Mutations in a minibinder directed at a Microbulbifer TPR domain protein

The binding site posed a problem of mixed chemistry: its helices and loops placed nonpolar surfaces beside charged side chains and polar backbone groups. A binder had to cover the former without stranding the latter, away from water and without partners. The target was the ancillary SecYEG translocon subunit/cell division coordinator CpoB TPR domain-containing protein from Microbulbifer, possibly represented here by a single domain.

Target sequence: MSEAPGVPSGAQQALANARGYFEQQQFGAAETELQQVVSQWPELSGAWLNLAKVQLKLEQPDQAEQSLQQAVTANTKNVFAWNSLGVLLRDQGRFDEAREAYQSALNQWPDFAMGHRNLGILFDLYLHKPEQALHHYREAQALEAEEDRMLKGWIMDLERRL

Starting sequence of the 87-residue helical minibinder: MRLRRILEGLSREEIELVLDIAQEMLFWFYDDLINLPPPERDERIESYEKERAEAVAKRAPGKDPESVERLTRAVLDVLRFMLRQQG

Backbone model:
């Protein structure tokens, strides 16, 4: 067979259409395509995550949060959905909920460097817990393929203060 | 450590490009790829080579064909790595 089924062909086409609209910054059209996808195939965690991103471009954070909740419900292993939920919650000042979302990402993928980086930022800048921030920054640094100068600077600043 | 092996020999600018393109692919193709068994997933990823070579060529600092091919292979390898960490 020339193509194995990953998602239904109707979903594949609608996702491709949404991507095209998104790349052209036609976010209303992208939203329409993605809403049709998640209505017919609510189990597609990636489609919910894509819908949330479009809804944030449309300045609809309440709807984006609902879409992200659906994304993690549809696939609890989608660490990118958990991470995006954490970022949204952090931006709204809901720091304990953001921590739980980032932790959920790390529960599924303990070596998820982006999750450690985001938890480090949360502890450093929003929860003011520098020892926990340092721990997560060091984890992120150890997992990245190349030394990140921003992470290195953040680690050095914390080491000086502690 | 395995991601470091894929990116070995690339400049910082090349690494950033490879990671950006791979993450864009993961974002839009997540459902299509994650719901395939791993052998079929690898074949689907390989099928993206031509489209990804065009994306690399558009954004790469060096546009010679050998560099574009090398960076395109790196993009597909990073995507494969990221998906294996999910399952």
């Amino acid at each position: 067979m020339s193509e194995a089924p990953g998602v239904p062909s109707g979903a594949q086409q609608a996702l491709a259409n949404a991507r095209g609209y998104f790349e052209q910054q036609q976010f209303g059209a992208a939203e329409t395509e993605l809403q049709q996808v998640v209505s017919q195939w609510p189990e597609l965690s990636g489609a919910w995550l894509n819908l949330a991103k479009v809804q944030l471009k449309l300045e609809q954070p309440d709807q984006a949060e609902q879409s992200l909740q659906q994304a993690v419900t549809a696939n609890t292993k989608n660490v990118f959905a958990w991470n995006s939920l954490g970022v949204l919650l952090r931006d709204q000042g809901r720091f304990d909920e953001a921590r739980e979302a980032y932790q959920s990402a790390l529960n599924q993928w303990p070596d998820f460097a982006m999750g450690h980086r985001n938890l480090g930022i949360l502890f450093d800048l929003y929860l003011h817990k520098p020892e926990q921030a340092l721990h997560h920054y060091r984890e992120a640094q150890a997992l990245e393929a190349e030394e990140d100068r921003m992470l290195k600077g953040w680690i050095m600043d914390l080491e000086r203060r502690l | 450590m395995r991601l470091r092996r894929i990116l070995e020999g690339l400049s910082r600018e090349e690494i950033e490009l490879v990671l950006d393109i791979a993450q864009e692919m993961l974002f839009w193709f997540y459902d299509d790829l994650i719901n395939l068994p791993p052998p079929e997933r690898d074949e689907r990823i390989e099928s993206y080579e031509k489209e990804r070579a065009e994306a690399v060529a558009k954004r790469a600092p060096g546009k010679d064909p050998e560099s574009v091919e090398r960076l395109t292979r790196a993009v597909l390898d990073v995507l494969r790595f990221m998906l294996r960490q999910q399952g």

All structures and binding effects described here were computed, and none was measured. Each variant was built on the running best, initially the starting design, and compared with it. Every mutation was in the binder.

1. Mutating aspartate 31 to alanine was predicted to impair binding severely. Asp31, in binder helix 2, had rested against target Leu44 and Gly46 and hydrogen-bonded to the backbone of Ser45, Gly46 and Ala47. The variant could not be placed reliably on the target. A carboxylate suits the exposed amide groups at the start of a helix, and a methyl group presumably left them unsatisfied.

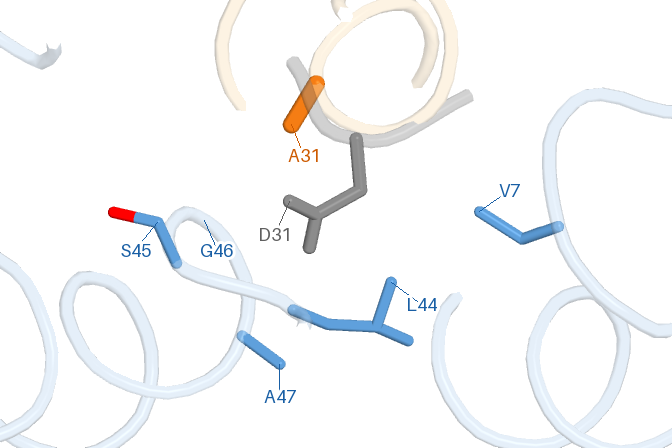
Aspartate 31 to alanine, overlaid on the earlier pose near target Leu44, Ser45, Gly46 and Ala47, with the old side chain gray, the new one orange and target residues blue. Throughout, dashed lines are the polar contacts of just the one model drawn; the text goes by what most predictions agree on, which may be fewer bonds.

2. With arginine 44 changed to lysine, the variant ranked about the same. Arg44, in helix 3, had formed a salt bridge with target Glu3 and a hydrogen bond to the Ala4 backbone, whereas lysine made no lasting contact. Those interactions with the target's N-terminal tail therefore seemed dispensable. The running best was kept.

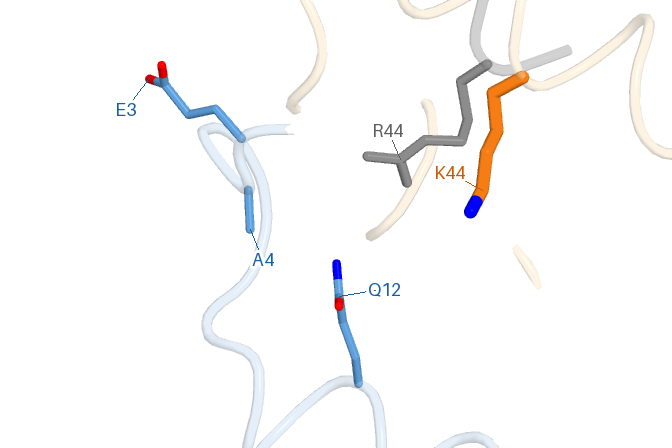
Arginine 44 to lysine, with target Glu3, Ala4 and Gln12.

3. Isoleucine 15 to threonine, combined with arginine 44 to proline, was expected to hurt binding. Ile15, in helix 2, had only grazed target Glu146, and neither new residue held a contact. Binder Arg52 also moved away from the like charge of target Arg19. Proline may have disturbed helix 3, but the mutations' effects could not be separated.

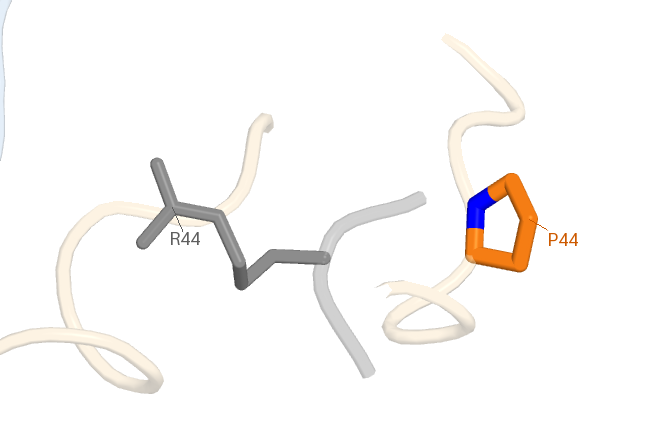
Arginine 44 to proline, with the old binder overlaid on the new pose and no target residue near enough to draw.

4. The mutation of tryptophan 28 to leucine was computed to be highly unfavorable. In helix 2, Trp28 had packed against target Ala18, Arg19, Phe22 and Asn50, and without it no dependable pose emerged. Leucine is also hydrophobic, but it probably lacked the broad, flat surface needed to span these residues.

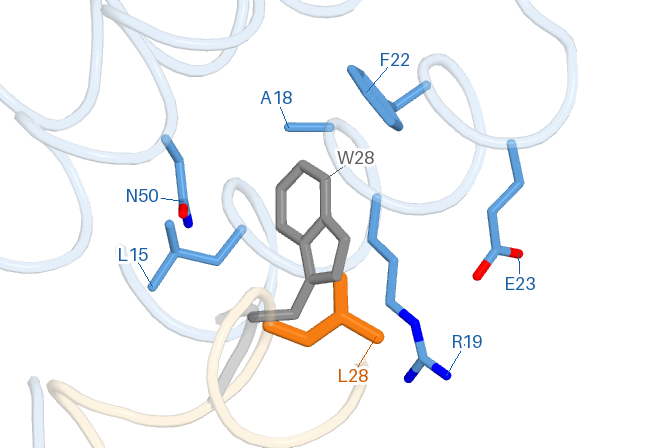
Tryptophan 28 to leucine, overlaid on the earlier pose near target Ala18, Arg19, Phe22 and Asn50.

5. Changing aspartate 31 to serine gave a variant that ranked far worse. As with alanine, the complex could not be modelled with confidence. A short, neutral hydroxyl group apparently could not replace the carboxylate against the backbone of target Ser45, Gly46 and Ala47, suggesting that charge or reach mattered beyond simple polarity.

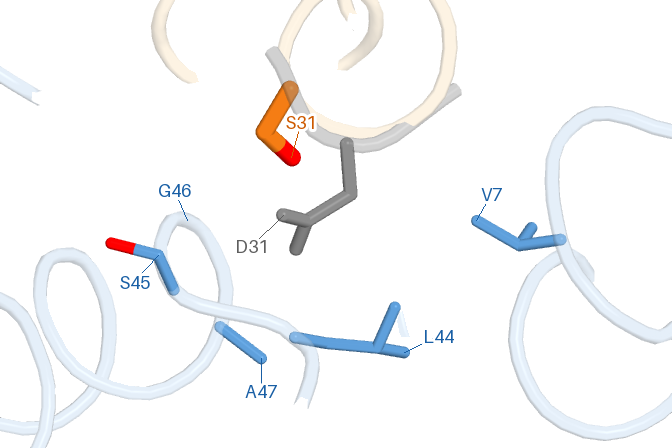
Aspartate 31 to serine, overlaid on the earlier pose near target Ser45, Gly46 and Ala47.

6. When tryptophan 28 to alanine was paired with glutamine 86 to phenylalanine, the modelled interaction got much weaker. Gln86, in helix 4, had hydrogen-bonded to the target's Lys77 backbone and lain against Val79 and Phe80. The variant's pose was too uncertain to assign new contacts. Given variant 4, removing the tryptophan could have sufficed, leaving the effect of Phe86 unknown.

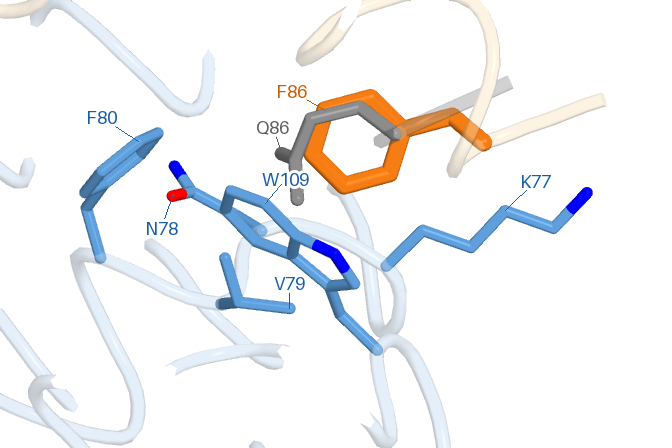
Glutamine 86 to phenylalanine, with target Lys77, Val79, Phe80 and Trp109.

7. Replacing asparagine 35 with aspartate left predicted binding essentially unchanged. Asn35, in helix 2, had leaned on target Gly6, while aspartate found no stable partner. This peripheral contact appeared to contribute little, and the mutation was not retained.

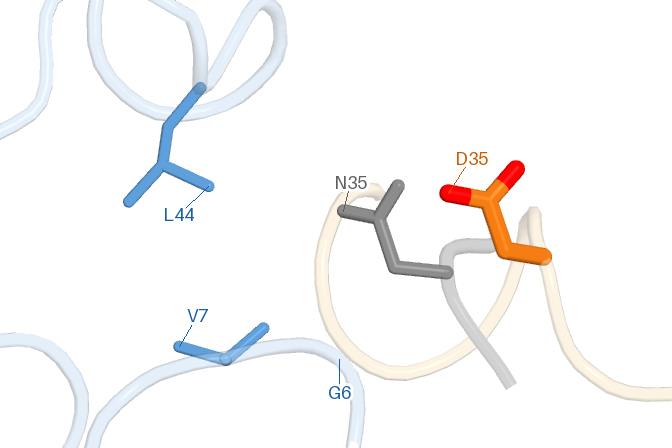
Asparagine 35 to aspartate, with target Gly6, Val7 and Leu44.

8. Asparagine 35 to tyrosine together with glutamine 86 to methionine was computed to be roughly neutral. Tyr35 hydrogen-bonded to the backbone of target Glu43, while Met86 kept only the packing on Phe80, which binder Gln23 now also touched. Binder Arg12 lost its hydrogen bond to the target's Glu147 backbone, and binder Glu51 and Arg52 both disengaged from target Arg19. Gains and losses may have cancelled, and the starting design remained the running best.

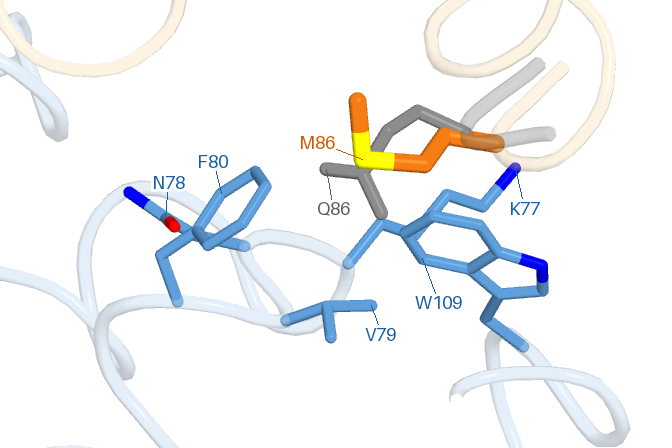
Glutamine 86 to methionine, with target Lys77, Val79 and Phe80.

9. Isoleucine 15 to lysine, combined with aspartate 32 to glutamine, was predicted to improve binding. Lys15 formed a salt bridge with target Glu146, which isoleucine had scarcely reached. Gln32, in helix 2, packed against target Gln12 where aspartate had made a hydrogen bond. Binder Leu3 gained contact with target Ala145, Asn35 slipped off Gly6, and Arg52 drew away from Arg19. The new charge pair offered a plausible explanation, although neither mutation was tested alone. This variant became the running best.

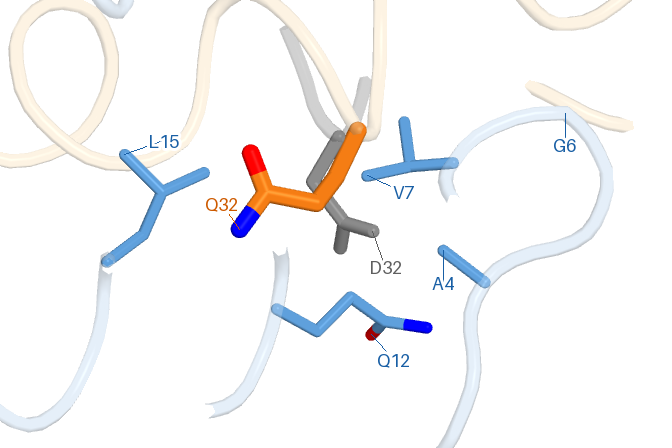
Aspartate 32 to glutamine, with target Val7, Gln12 and Leu15.

10. The variant carrying asparagine 35 to histidine and glutamate 51 to aspartate ranked worse. Like the asparagine it replaced, His35 only brushed the target around Gly6 and Leu44. Asp51, in helix 3, lost the salt bridge that glutamate had made with target Arg19, and binder Tyr30 lost its packing on Phe80. The shorter acid may have fallen short of Arg19, but the histidine could also have contributed.

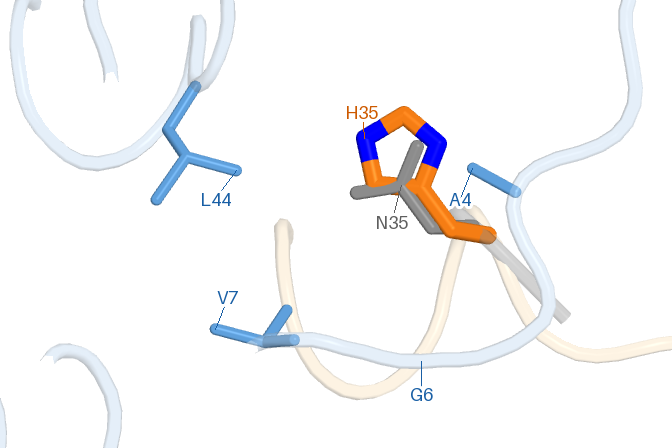
Asparagine 35 to histidine, with target Ala4, Gly6, Val7 and Leu44.

11. Substituting isoleucine for arginine 44 was expected to hurt binding. Arg44 had no persistent target contact in the running best, and isoleucine made none, so the contacts did not explain the result. Taken with the lysine and proline variants, it hinted that a long, positively charged side chain suited this part of helix 3.

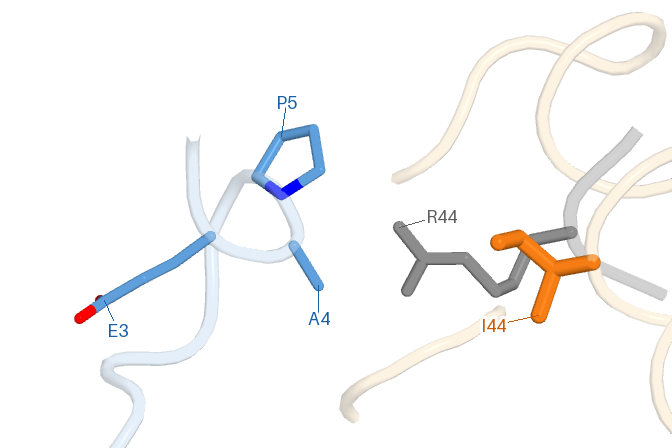
Arginine 44 to isoleucine, with target Glu3, Ala4 and Pro5.

12. With leucine 19 mutated to glutamine, the modelled interaction got stronger. Both side chains, in helix 2, made only marginal contact with target Ala145, and elsewhere binder Asn35 returned to target Gly6. These small changes offered no clear explanation, though a polar amide may have suited the edge of the interface. The mutation joined the running best.

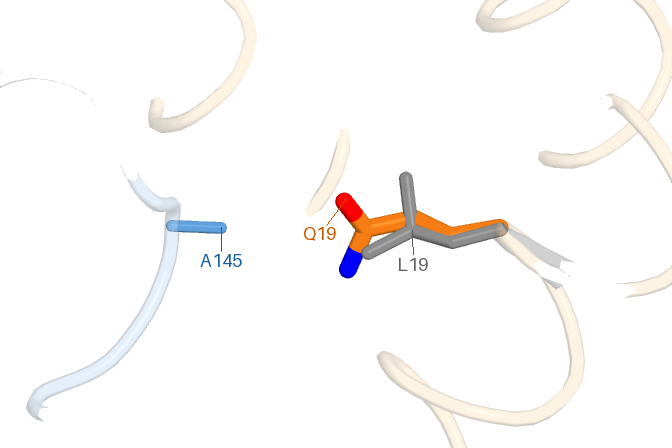
Leucine 19 to glutamine, with target Ala145.

13. Tryptophan 28 to tyrosine was predicted to impair binding greatly. Tyr28 lay against target Arg19 and Glu23, giving up Ala18, Phe22 and Asn50. Binder Phe27 shifted from target Leu49 toward Phe22, and its backbone hydrogen-bonded to Asn50. Farther away, binder Arg4 and Arg12 lost hydrogen bonds to the backbone of target Ala142 and Glu147, respectively. The smaller, hydroxyl-bearing ring seemed unable to fill the indole's place.

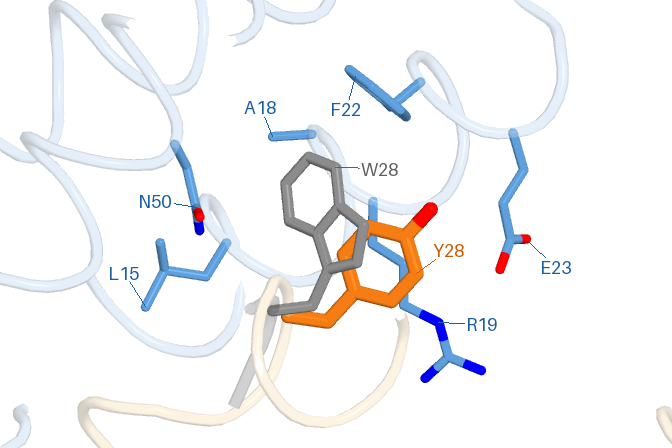
Tryptophan 28 to tyrosine, with target Ala18, Arg19, Phe22, Glu23 and Asn50.

14. Arginine 2 to tyrosine, made together with tryptophan 28 to tyrosine, ranked far worse. Arg2, in the binder's N-terminal loop, had skimmed target Ala142, and Tyr2 made no consistent contact. Tyr28 reached target Arg19, Phe22 and Glu23 but again missed Ala18 and Asn50. The Phe27 backbone again bonded to Asn50, and binder Gln32 left target Gln12. Variant 13 suggested that Tyr28 was enough to account for the decline.

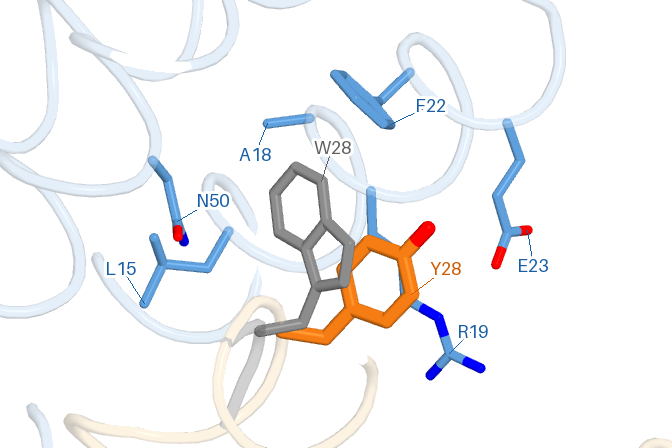
Tryptophan 28 to tyrosine in the double variant, with target Ala18, Arg19, Phe22, Glu23 and Asn50.

15. The mutation of tyrosine 30 to phenylalanine was computed to be unfavorable. The ring, in helix 2, still packed against target Gly46 and Asn78, but the hydrogen bond to Asn75 and the contact with Phe80 disappeared. Because only the hydroxyl was removed, that group probably both satisfied Asn75 and helped position the ring.

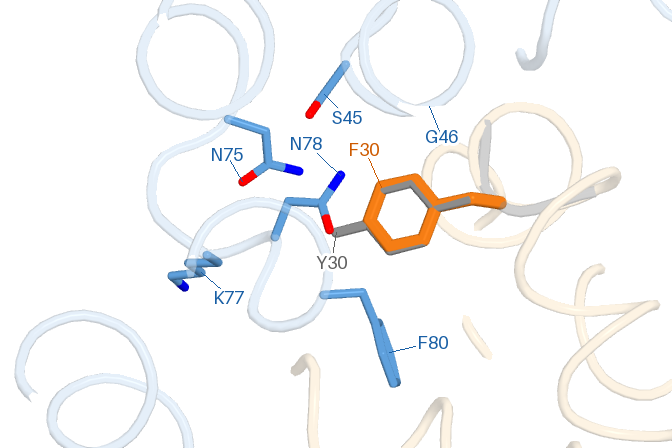
Tyrosine 30 to phenylalanine, with target Gly46, Asn75, Asn78 and Phe80.

16. Changing arginine 52 to isoleucine was expected to help binding. In the running best, Arg52 of helix 3 once more lay close to target Arg19, bringing positive charges together. Isoleucine formed no lasting target contact, so the benefit probably came from relieving repulsion. This variant became the running best.

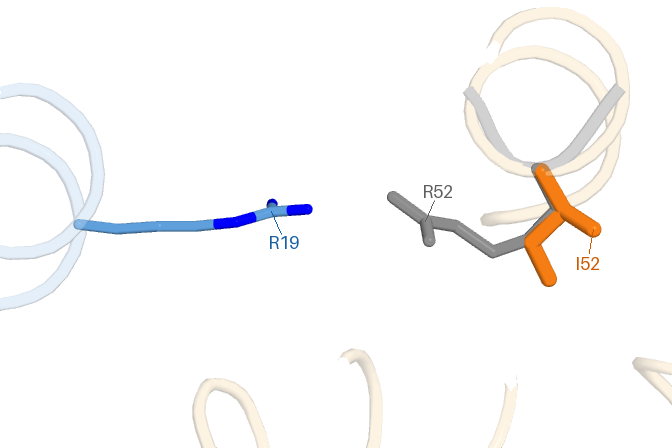
Arginine 52 to isoleucine, with target Arg19.

17. Alanine 55 to isoleucine made no appreciable difference to predicted binding. Ala55, in helix 3, had no regular contact with the target, and the larger side chain just brushed Arg19. The added bulk seemed to bury too little surface to matter, and alanine was kept.

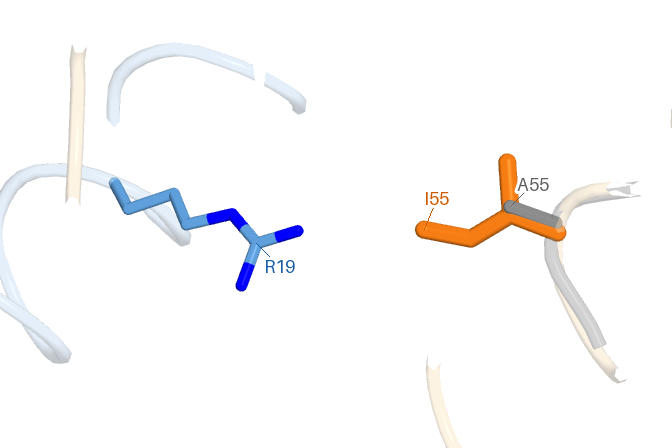
Alanine 55 to isoleucine, with target Arg19.

18. When tryptophan 28 to leucine was tested again, now in the running best, the modelled interaction got far weaker. This time a pose was obtained, with Leu28 against target Ala16 and Arg19 but away from Ala18, Phe22 and Asn50. Binder Leu3 lost its contact with Ala145, and Lys15 its salt bridge with Glu146. The retained mutations evidently did not compensate for the missing indole.

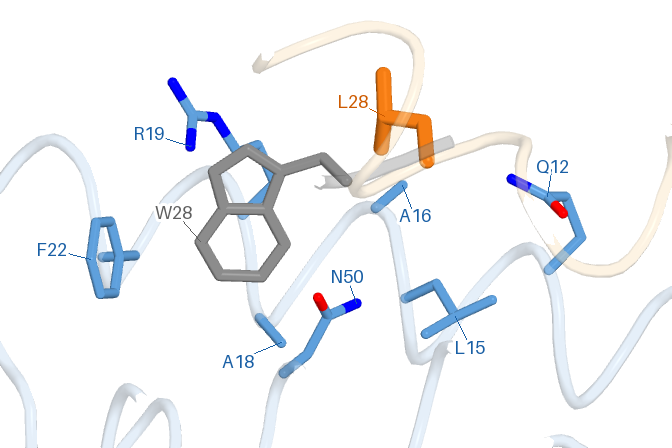
Tryptophan 28 to leucine, with target Ala16, Ala18, Arg19, Phe22 and Asn50.

The best design overall was variant 16, which carried isoleucine 15 to lysine, leucine 19 to glutamine, aspartate 32 to glutamine and arginine 52 to isoleucine. It ranked far better than the starting design, and its interface was predicted with confidence.

Final sequence: MRLRRILEGLSREEKELVQDIAQEMLFWFYDQLINLPPPERDERIESYEKEIAEAVAKRAPGKDPESVERLTRAVLDVLRFMLRQQG

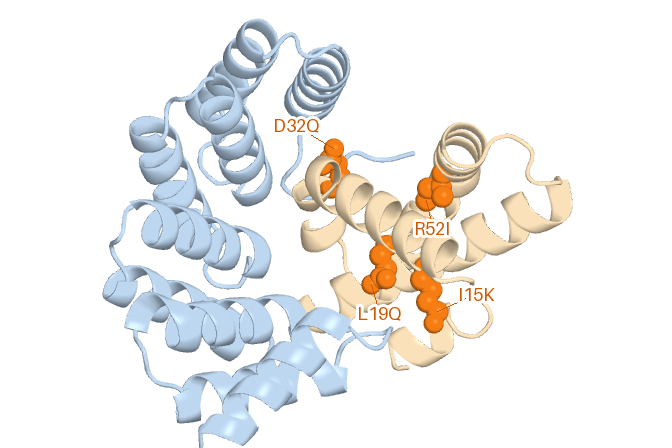
The final complex, with the target pale blue, the binder pale orange and side chains that differ from the start as orange spheres.

For this target, the predictions favored an interface centered on binder helix 2. Position 28 called for tryptophan across target Ala18, Arg19, Phe22 and Asn50, position 31 for aspartate against the backbone of Ser45 to Ala47, and position 30 for tyrosine with its hydroxyl on Asn75. Binder Leu26 and Phe27 added nonpolar packing on target Phe80 and around Leu49, and Phe81 and Gln85 met Trp109, although none of these was varied.

Around this core, the predictions favored complementary charge: binder Arg12 and Lys15 facing target Glu146, and Glu51 facing target Arg19 with an uncharged residue at position 52. The evidence was most direct for position 52, since Lys15 arrived with Gln32, Glu51 was changed only in a pair, and Arg12 was never changed. Glutamine was preferred to leucine at position 19, while the changes tried at positions 35 and 55 offered no gain. The predictions argued against smaller side chains at 28, alanine or serine at 31, loss of the hydroxyl at 30, isoleucine and possibly proline at 44, and arginine at 52 beside the target's Arg19.